The target was an anti-sigma factor antagonist from Actinomycetes.

Target sequence: MSDPDPDPVLTVTAERHPAGPTLITLSGELDFATVADLHDVIADTQFTAVGVVIDLTGVLYCDSAGITELVTASQQARKAGSPLVLAGLSDNLRRVFGIAGLHAIFSSYPTVDLAVGSL

Starting nanobody, numbered sequentially: ELQLVESGGGLVQAGGSLTVSCAASGDLSSAIILGWSRQAPGKERELVAEIIGEDYLHYADTVKGRFTISRDNAKNTLYLQMNSLKPEDTAMYYCAALRIDDDGNPSRHWGQGTQVTVSG

Structure prediction before any mutation:
């Protein structure tokens, strides 16, 4: 055990939203060190026509490894015929996504409720 | 296919400067993110610096103010200028590119790395 820190750097959970879609909630830092946690949750997620919302409201940092995993998840969903949308991008992350040209890949919404409503 | 080859690593004294380069075999401007990461012995690979899109720069806190990432599209080359080097900057330095093809599929490309060793 290399680090006894009780606070995880990234928390990833998945649950069925009452309106039907799968809701994947992230909190913390999404980067080279933590991206495997998101990858594992995505791998266990069933992509269906009802759709998936990834809630990024609690994401403090996202680097290129994190962006790669999100784009990969979007392509998985697309191939399965599943909508995948983002919720809660911070102002900084929204700016980064715009600069990187990611608006063509992702639909994003200010809140989970709006993201769910788009589906 | 984008292939990346790093060069310019070496031994340098603490407080010194070094520039590492990353030459690309394909069009580097097609990548949506370009960057440098590093891995010291016994440690996990960590981000050093990246360029997002055309000119949005991000640096790890441990290197801010000392390192500068840049690219030269005419030479198809990514650079990392490292100043005020410290022994803790000793690592294998890797350049990386994230591309997204016309179908939306991401691909990550890495070089083989160039060793930077800071003595003193």
């Amino acid at each position: 055990m290399s680090d006894p820190d009780p606070d995880p750097v990234l928390t990833v959970t998945a649950e069925r939203h009452p309106a039907g879609p799968t809701l994947i909630t992230l909190s913390g830092e999404l980067d080279f060190a933590t991206v495997a946690d998101l990858h594992d949750v995505i791998a266990d997620t069933q992509f269906t026509a009802v759709g998936v919302v990834i809630d990024l409201t609690g994401v403090l940092y996202c680097d290129s490894a994190g962006i790669t995993e999100l784009v990969t998840a979007s392509q998985q969903a697309r191939k399965a015929g599943s909508p995948l949308v983002l919720a809660g991008l911070s102002d900084n992350l929204r700016r980064v996504f715009g600069i990187a040209g990611l608006h063509a890949i992702f639909s994003s919404y200010p809140t989970v409720d709006l993201a769910v409503g788009s589906l | 296919e984008l292939q990346l080859v790093e060069s310019g690593g070496g031994l340098v004294q603490a407080g010194g400067s070094l520039t590492v380069s990353c030459a690309a075999s394909g069009d580097l401007s097609s990548a949506i993110i370009l960057g440098w990461s590093r891995q010291a012995p016994g440690k996990e690979r960590e981000l050093v610096a990246e360029i997002i899109g055309e000119d949005y720069l991000h640096y790890a806190d441990t290197v801010k103010g000392r390192f500068t990432i840049s690219r030269d599209n005419a030479k198809n080359t990514l650079y990392l200028q490292m100043n005020s080097l410290k022994p803790e900057d000793t690592a294998m330095y890797y350049c990386a590119a994230l591309r997204i093809d016309d179908d939306g599929n991401p691909s990550r490309h890495w070089g083989q790395g160039t060793q930077v060793t800071v003595s003193g």

All structures and outcomes were computed rather than measured, with changes in binding judged by how a structure prediction model scored each variant's interface.

Round 1 applied G53→W + L98→Y to the starting design. G53 in CDR2 had grazed target I99, and L98 in CDR3 had rested against target I67. The variant was predicted to bind far worse. It could not be placed confidently on the target, perhaps because one or both rings lacked room.

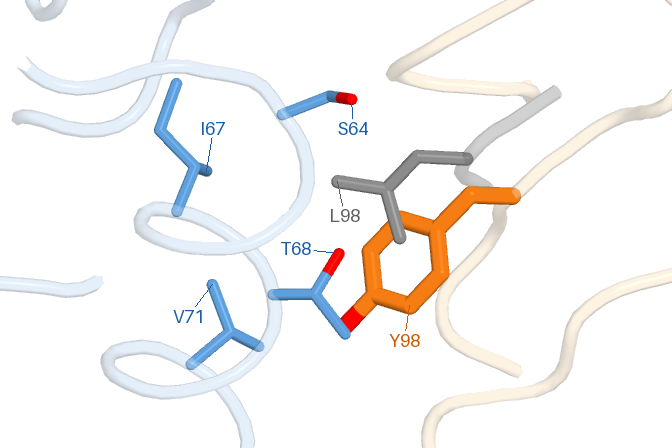
L98→Y is shown near target S64, I67, T68 and V71, with the old side chain gray, the new one orange and target residues blue. Dashes in these pictures mark polar contacts in a single prediction; the text follows the consensus of the predictions, so the two can differ.

Round 2 tried I32→R + D103→G. I32 in CDR1 had brushed target A100 and L102, while D103 in CDR3 had made a backbone hydrogen bond to target R78. Predicted binding was essentially unchanged, and the starting design remained the current lead. R32 hydrogen-bonded to the backbone of target A100 and G101, but G103 only skimmed target Q75 and R78, so a gain may have offset a loss.

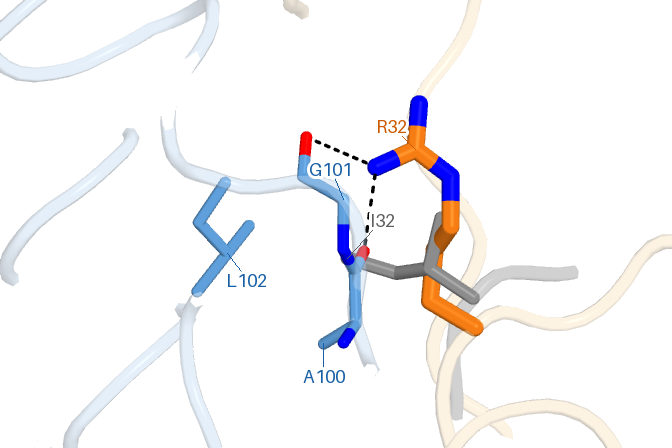
I32→R is shown beside target A100, G101 and L102.

Round 3 made I100→T + P106→L in CDR3. I100 had contacted target V71 and I105, and P106 had lain against target V71 and T72. By the score, the pair was far inferior. No reliable complex emerged; threonine's smaller nonpolar surface or the loss of proline's rigidity could have been responsible.

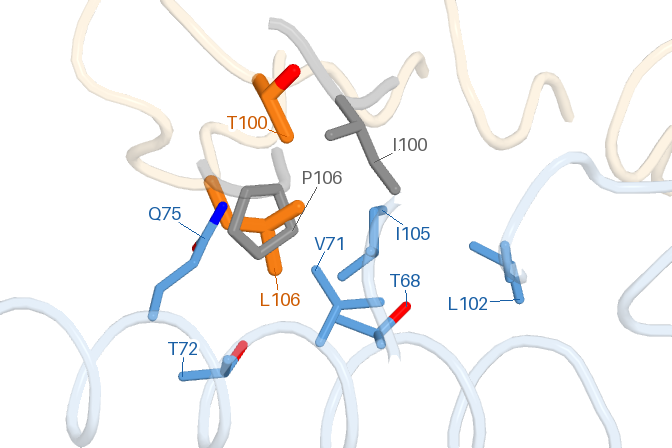
I100→T + P106→L is shown with target T68, V71, T72 and I105.

In round 4, G53→P + P106→G replaced the glycine near target I99 and the proline on target V71 and T72. Binding was predicted to be much worse. The binding geometry was uncertain, but stiffening one loop and loosening another may have disturbed the shape of either.

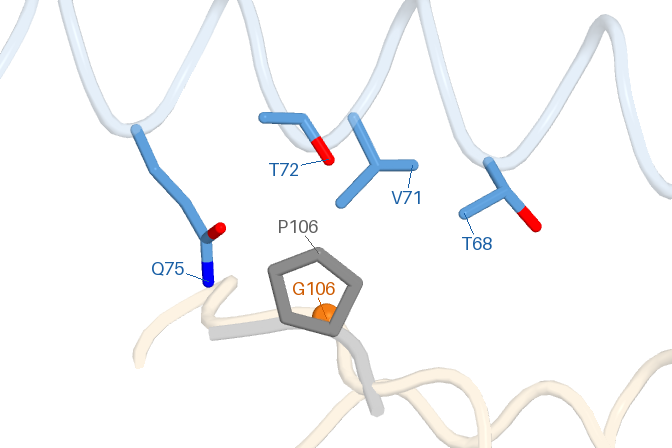
P106→G is shown against target T68, V71, T72 and Q75.

Round 5 tested E50→H at a CDR2 position that had only lightly touched target D63 and S64. This substitution was far inferior by the score. With no dependable placement, contacts could not explain the loss, although the glutamate apparently mattered more than its light touch suggested.

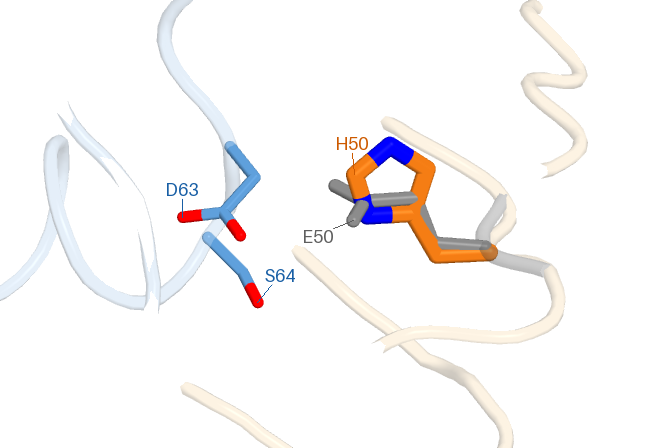
E50→H, overlaid on the earlier pose, is shown near target D63 and S64.

Round 6 introduced G104→F + R108→L in CDR3. The backbone of G104 had hydrogen-bonded to target Q75, and R108 had leaned on target T68. Predicted to bind far better, this design became the current lead. F104 kept the backbone bond and reached target I105, while L108 settled against target S64 and A65. Added nonpolar packing probably helped, though neither substitution could be credited separately.

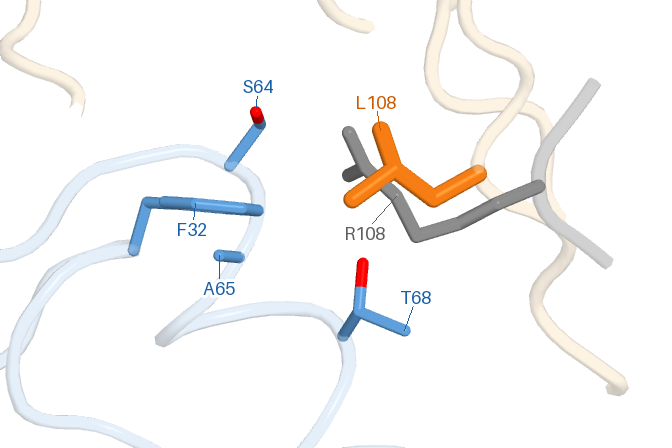
R108→L is shown among target F32, S64, A65 and T68.

Round 7 combined I52→Y + D103→I. I52 in CDR2 had covered target V96, I99 and A100, whereas D103 by then scarcely met target Q75 and R78. The result was inferior by the score. Y52 hydrogen-bonded to target Y61 and the backbone of C62 but retained only V96 of its former partners, and I103 grazed target Q75. Despite new contacts from binder I32 and E50, uncovering the hydrophobic patch may have cost more than was gained.

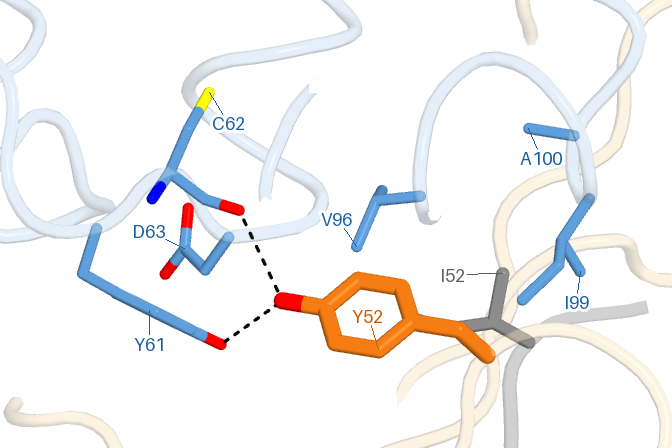
I52→Y is shown with target Y61, C62, V96, I99 and A100.

Round 8 made G53→F + F104→L, changing the glycine beside target I99 and the ring on target I105. Much worse binding was predicted. No trustworthy arrangement was found, as in both earlier rounds that replaced G53. The position may need glycine's size or flexibility, but it was never changed alone.

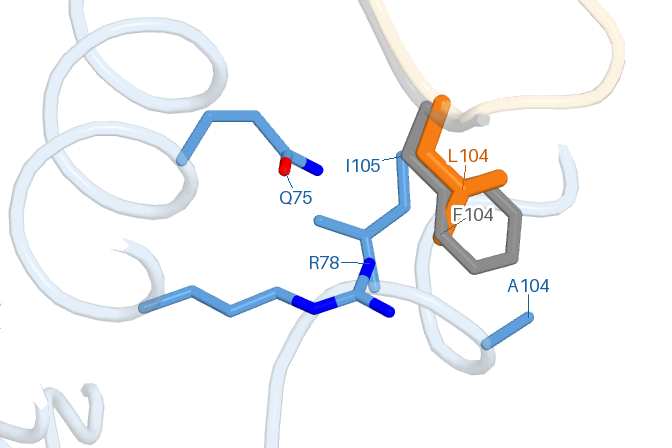
F104→L is shown near target Q75, R78, A104 and I105.

Round 9 tested F104→E alone, replacing the residue that bonded to target Q75 and touched target I105. The variant was predicted to bind worse. E104 preserved both contacts and added a salt bridge to target R78, suggesting that the charge pair could not make up for the ring's hydrophobic surface.

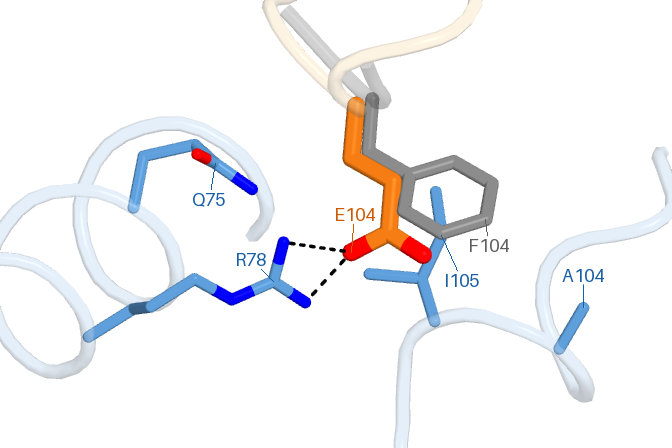
F104→E is shown near target Q75, R78, A104 and I105.

In round 10, F104→V + P106→N replaced the ring on target I105 and the proline spanning target T68, V71 and T72. The score put this design far below the current lead. Its position on the target was unresolved, as with the other P106 replacements, hinting that proline both shaped CDR3 and fitted the target helix.

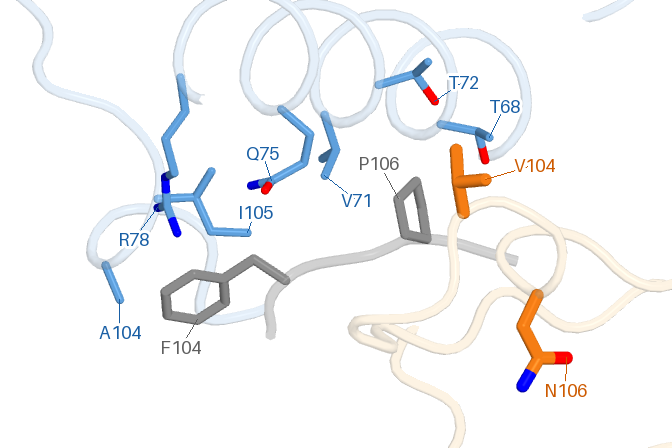
F104→V + P106→N, overlaid on the earlier pose, is shown with target T68, V71, T72 and I105.

Round 11 tried I52→V at the position facing target V96, I99 and A100. It was superior by the score and was carried into the current lead. Valine kept all three contacts, while binder L47 and E50 came against target D63 and E50 hydrogen-bonded to target S64. Removing one carbon may have let the neighboring surface seat more closely.

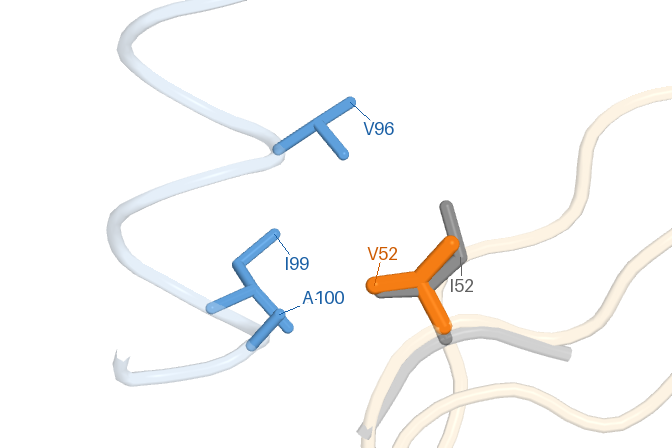
I52→V is shown against target V96, I99 and A100.

Round 12 examined L98→Y by itself; the leucine had sat against target S64 and I67. Predicted binding fell sharply. Again no confident complex formed, consistent with a space that accepted leucine but not a larger ring with a polar tip.

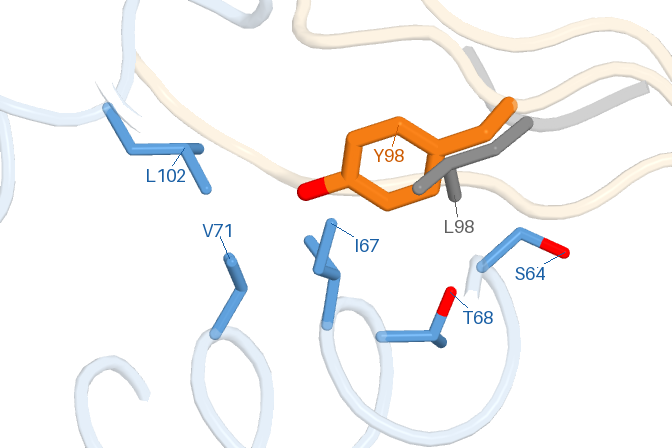
L98→Y is shown among target S64, I67, T68, V71 and L102.

Round 13 made E50→A. The glutamate had hydrogen-bonded to target Y61 and S64, including the serine's backbone, while lying against the like-charged target D63. The variant was predicted to bind far worse. It had no reliable placement, and losing the hydrogen bonds probably outweighed any relief from charge repulsion.

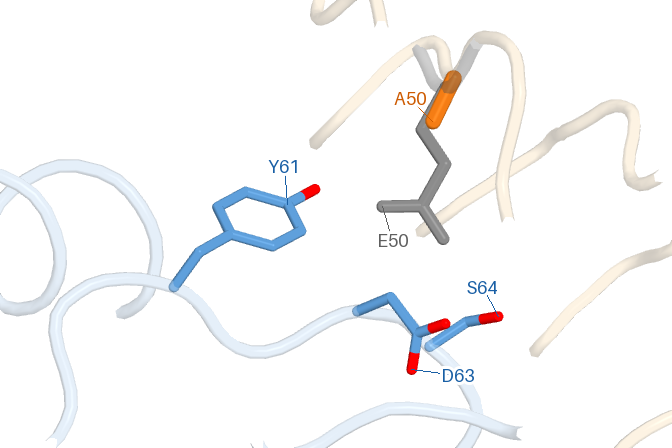
E50→A, overlaid on the earlier pose, is shown with target Y61, D63 and S64.

Round 14 paired V52→I + F104→L. V52 had touched target V96, I99 and A100, and F104 had engaged target Q75 and I105. The combination was far inferior by the score. Both new residues kept those partners, but binder L47 left target D63 and binder E50 lost its bond to target Y61. Undoing round 11 likely explained part of the drop, and the smaller side chain at 104 may have added to it.

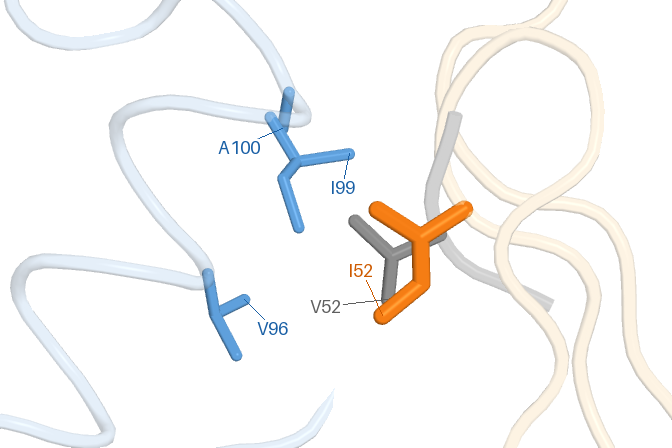
V52→I is shown against target V96, I99 and A100.

In round 15, F104→V + L108→Q altered the ring on target I105 and the leucine on target S64 and A65. The prediction was for much worse binding. V104 contacted target Q75 and I105, and Q108 hydrogen-bonded to target S64, while binder L47 and E50 no longer packed against target D63. The new polar bond seemingly did not compensate for reduced nonpolar surface.

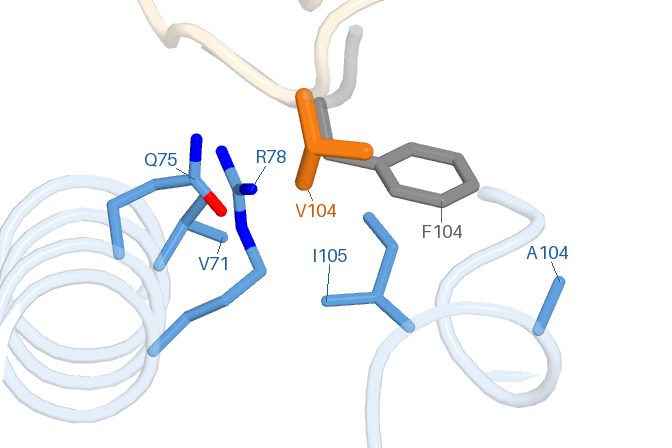
F104→V is shown with target V71, Q75, R78 and I105.

Round 16 tried I32→W + F104→Y. I32 had lain at the edge of target A100 and L102, and F104 had met target Q75 and I105. By the score, this design was markedly inferior. W32 spread over target A100, G101, L102 and I105, and Y104 added target A104 to the existing contacts. This broader packing did not explain the loss.

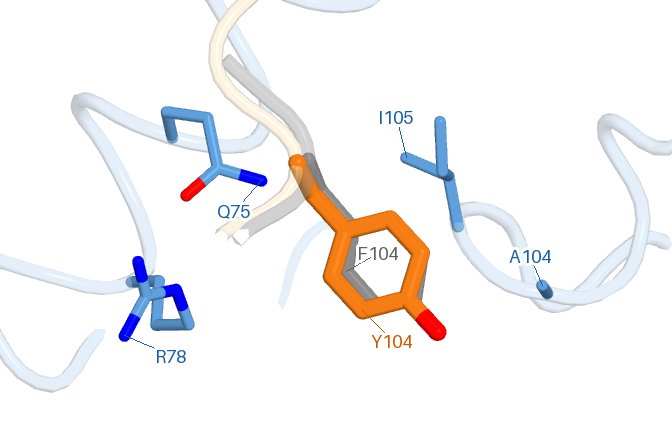
F104→Y is shown near target Q75, R78, A104 and I105.

Round 17 introduced L34→V + H58→R. L34 in CDR1 had made no lasting target contact, and H58 in CDR2 had rested on target Y61. The variant was predicted to bind better and became the current lead. V34 likewise lacked a steady contact, whereas R58 hydrogen-bonded to the backbone of target C62 and lay against target V96. Binder L47 lost target D63, and binder E50 lost both its bond to target Y61 and its close charge opposition with D63. Arginine's reach offered a plausible reason, although V34 could have helped indirectly.

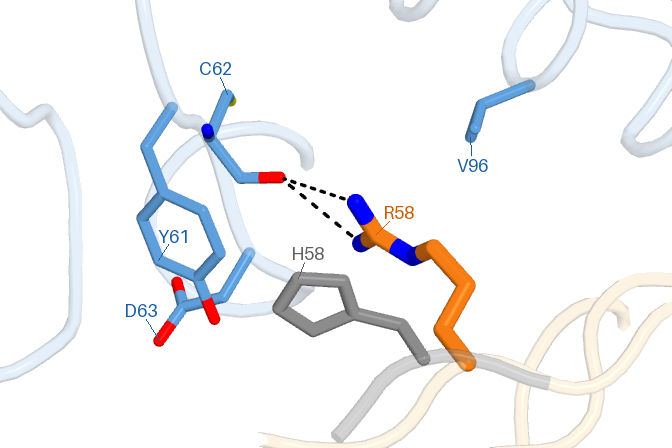
H58→R is shown with target Y61, C62, D63 and V96.

Round 18 made N105→D + L108→V in CDR3. N105 had skirted target Q75 and K79, and L108 had covered target S64 and A65. This pair was predicted to bind far worse. D105 formed a salt bridge with target K79, while V108 touched target T68 instead of leucine's partners. Losing that packing may have outweighed the bridge.

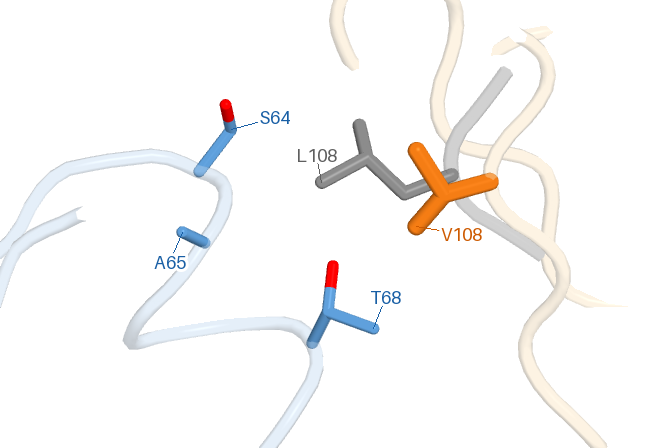
L108→V is shown beside target S64, A65 and T68.

The best design came from round 17 and carried L34→V + I52→V + H58→R + G104→F + R108→L. It was predicted to bind far better than the start, with a confidently modelled interface.

Final sequence: ELQLVESGGGLVQAGGSLTVSCAASGDLSSAIIVGWSRQAPGKERELVAEIVGEDYLRYADTVKGRFTISRDNAKNTLYLQMNSLKPEDTAMYYCAALRIDDDFNPSLHWGQGTQVTVSG

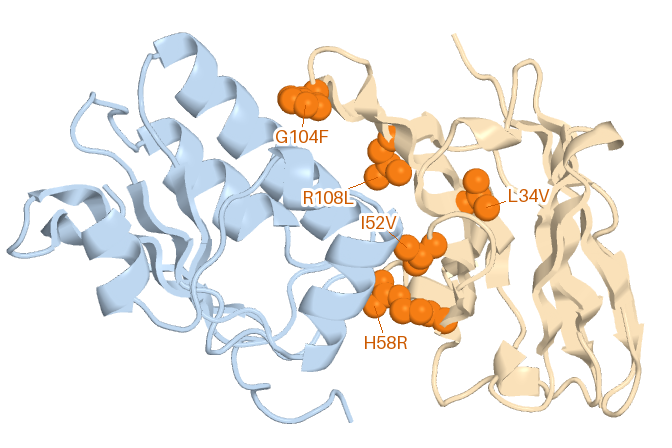
The final complex is shown with the target pale blue, the binder pale orange and the substituted side chains as orange spheres.

Overall, the predictions favored closely fitted nonpolar side chains against the target's helices. In CDR3, these were L98 on target S64 and I67, I100 on target V71 and I105, F104 on target I105, P106 on target T68, V71 and T72, and L108 on target S64 and A65. In CDR2, compact V52 suited target V96, I99 and A100, with Y56 alongside on target R95 and I99. The favored polar residues were binder E50, near target S64, and binder R58, reaching the backbone of target C62. Framework residues E44, R45, L47 and W110 added packing against target loop residues F32, A33 and Y61.

The predictions disfavored replacing binder E50, putting tyrosine at 98, or exchanging phenylalanine at 104 for glutamate. On evidence from paired substitutions only, they also argued against the other replacements tried for F104 and L108, and against disturbing G53 or P106. Extra salt bridges or hydrogen bonds brought no predicted benefit when well-fitted hydrophobic residues were given up in the same design.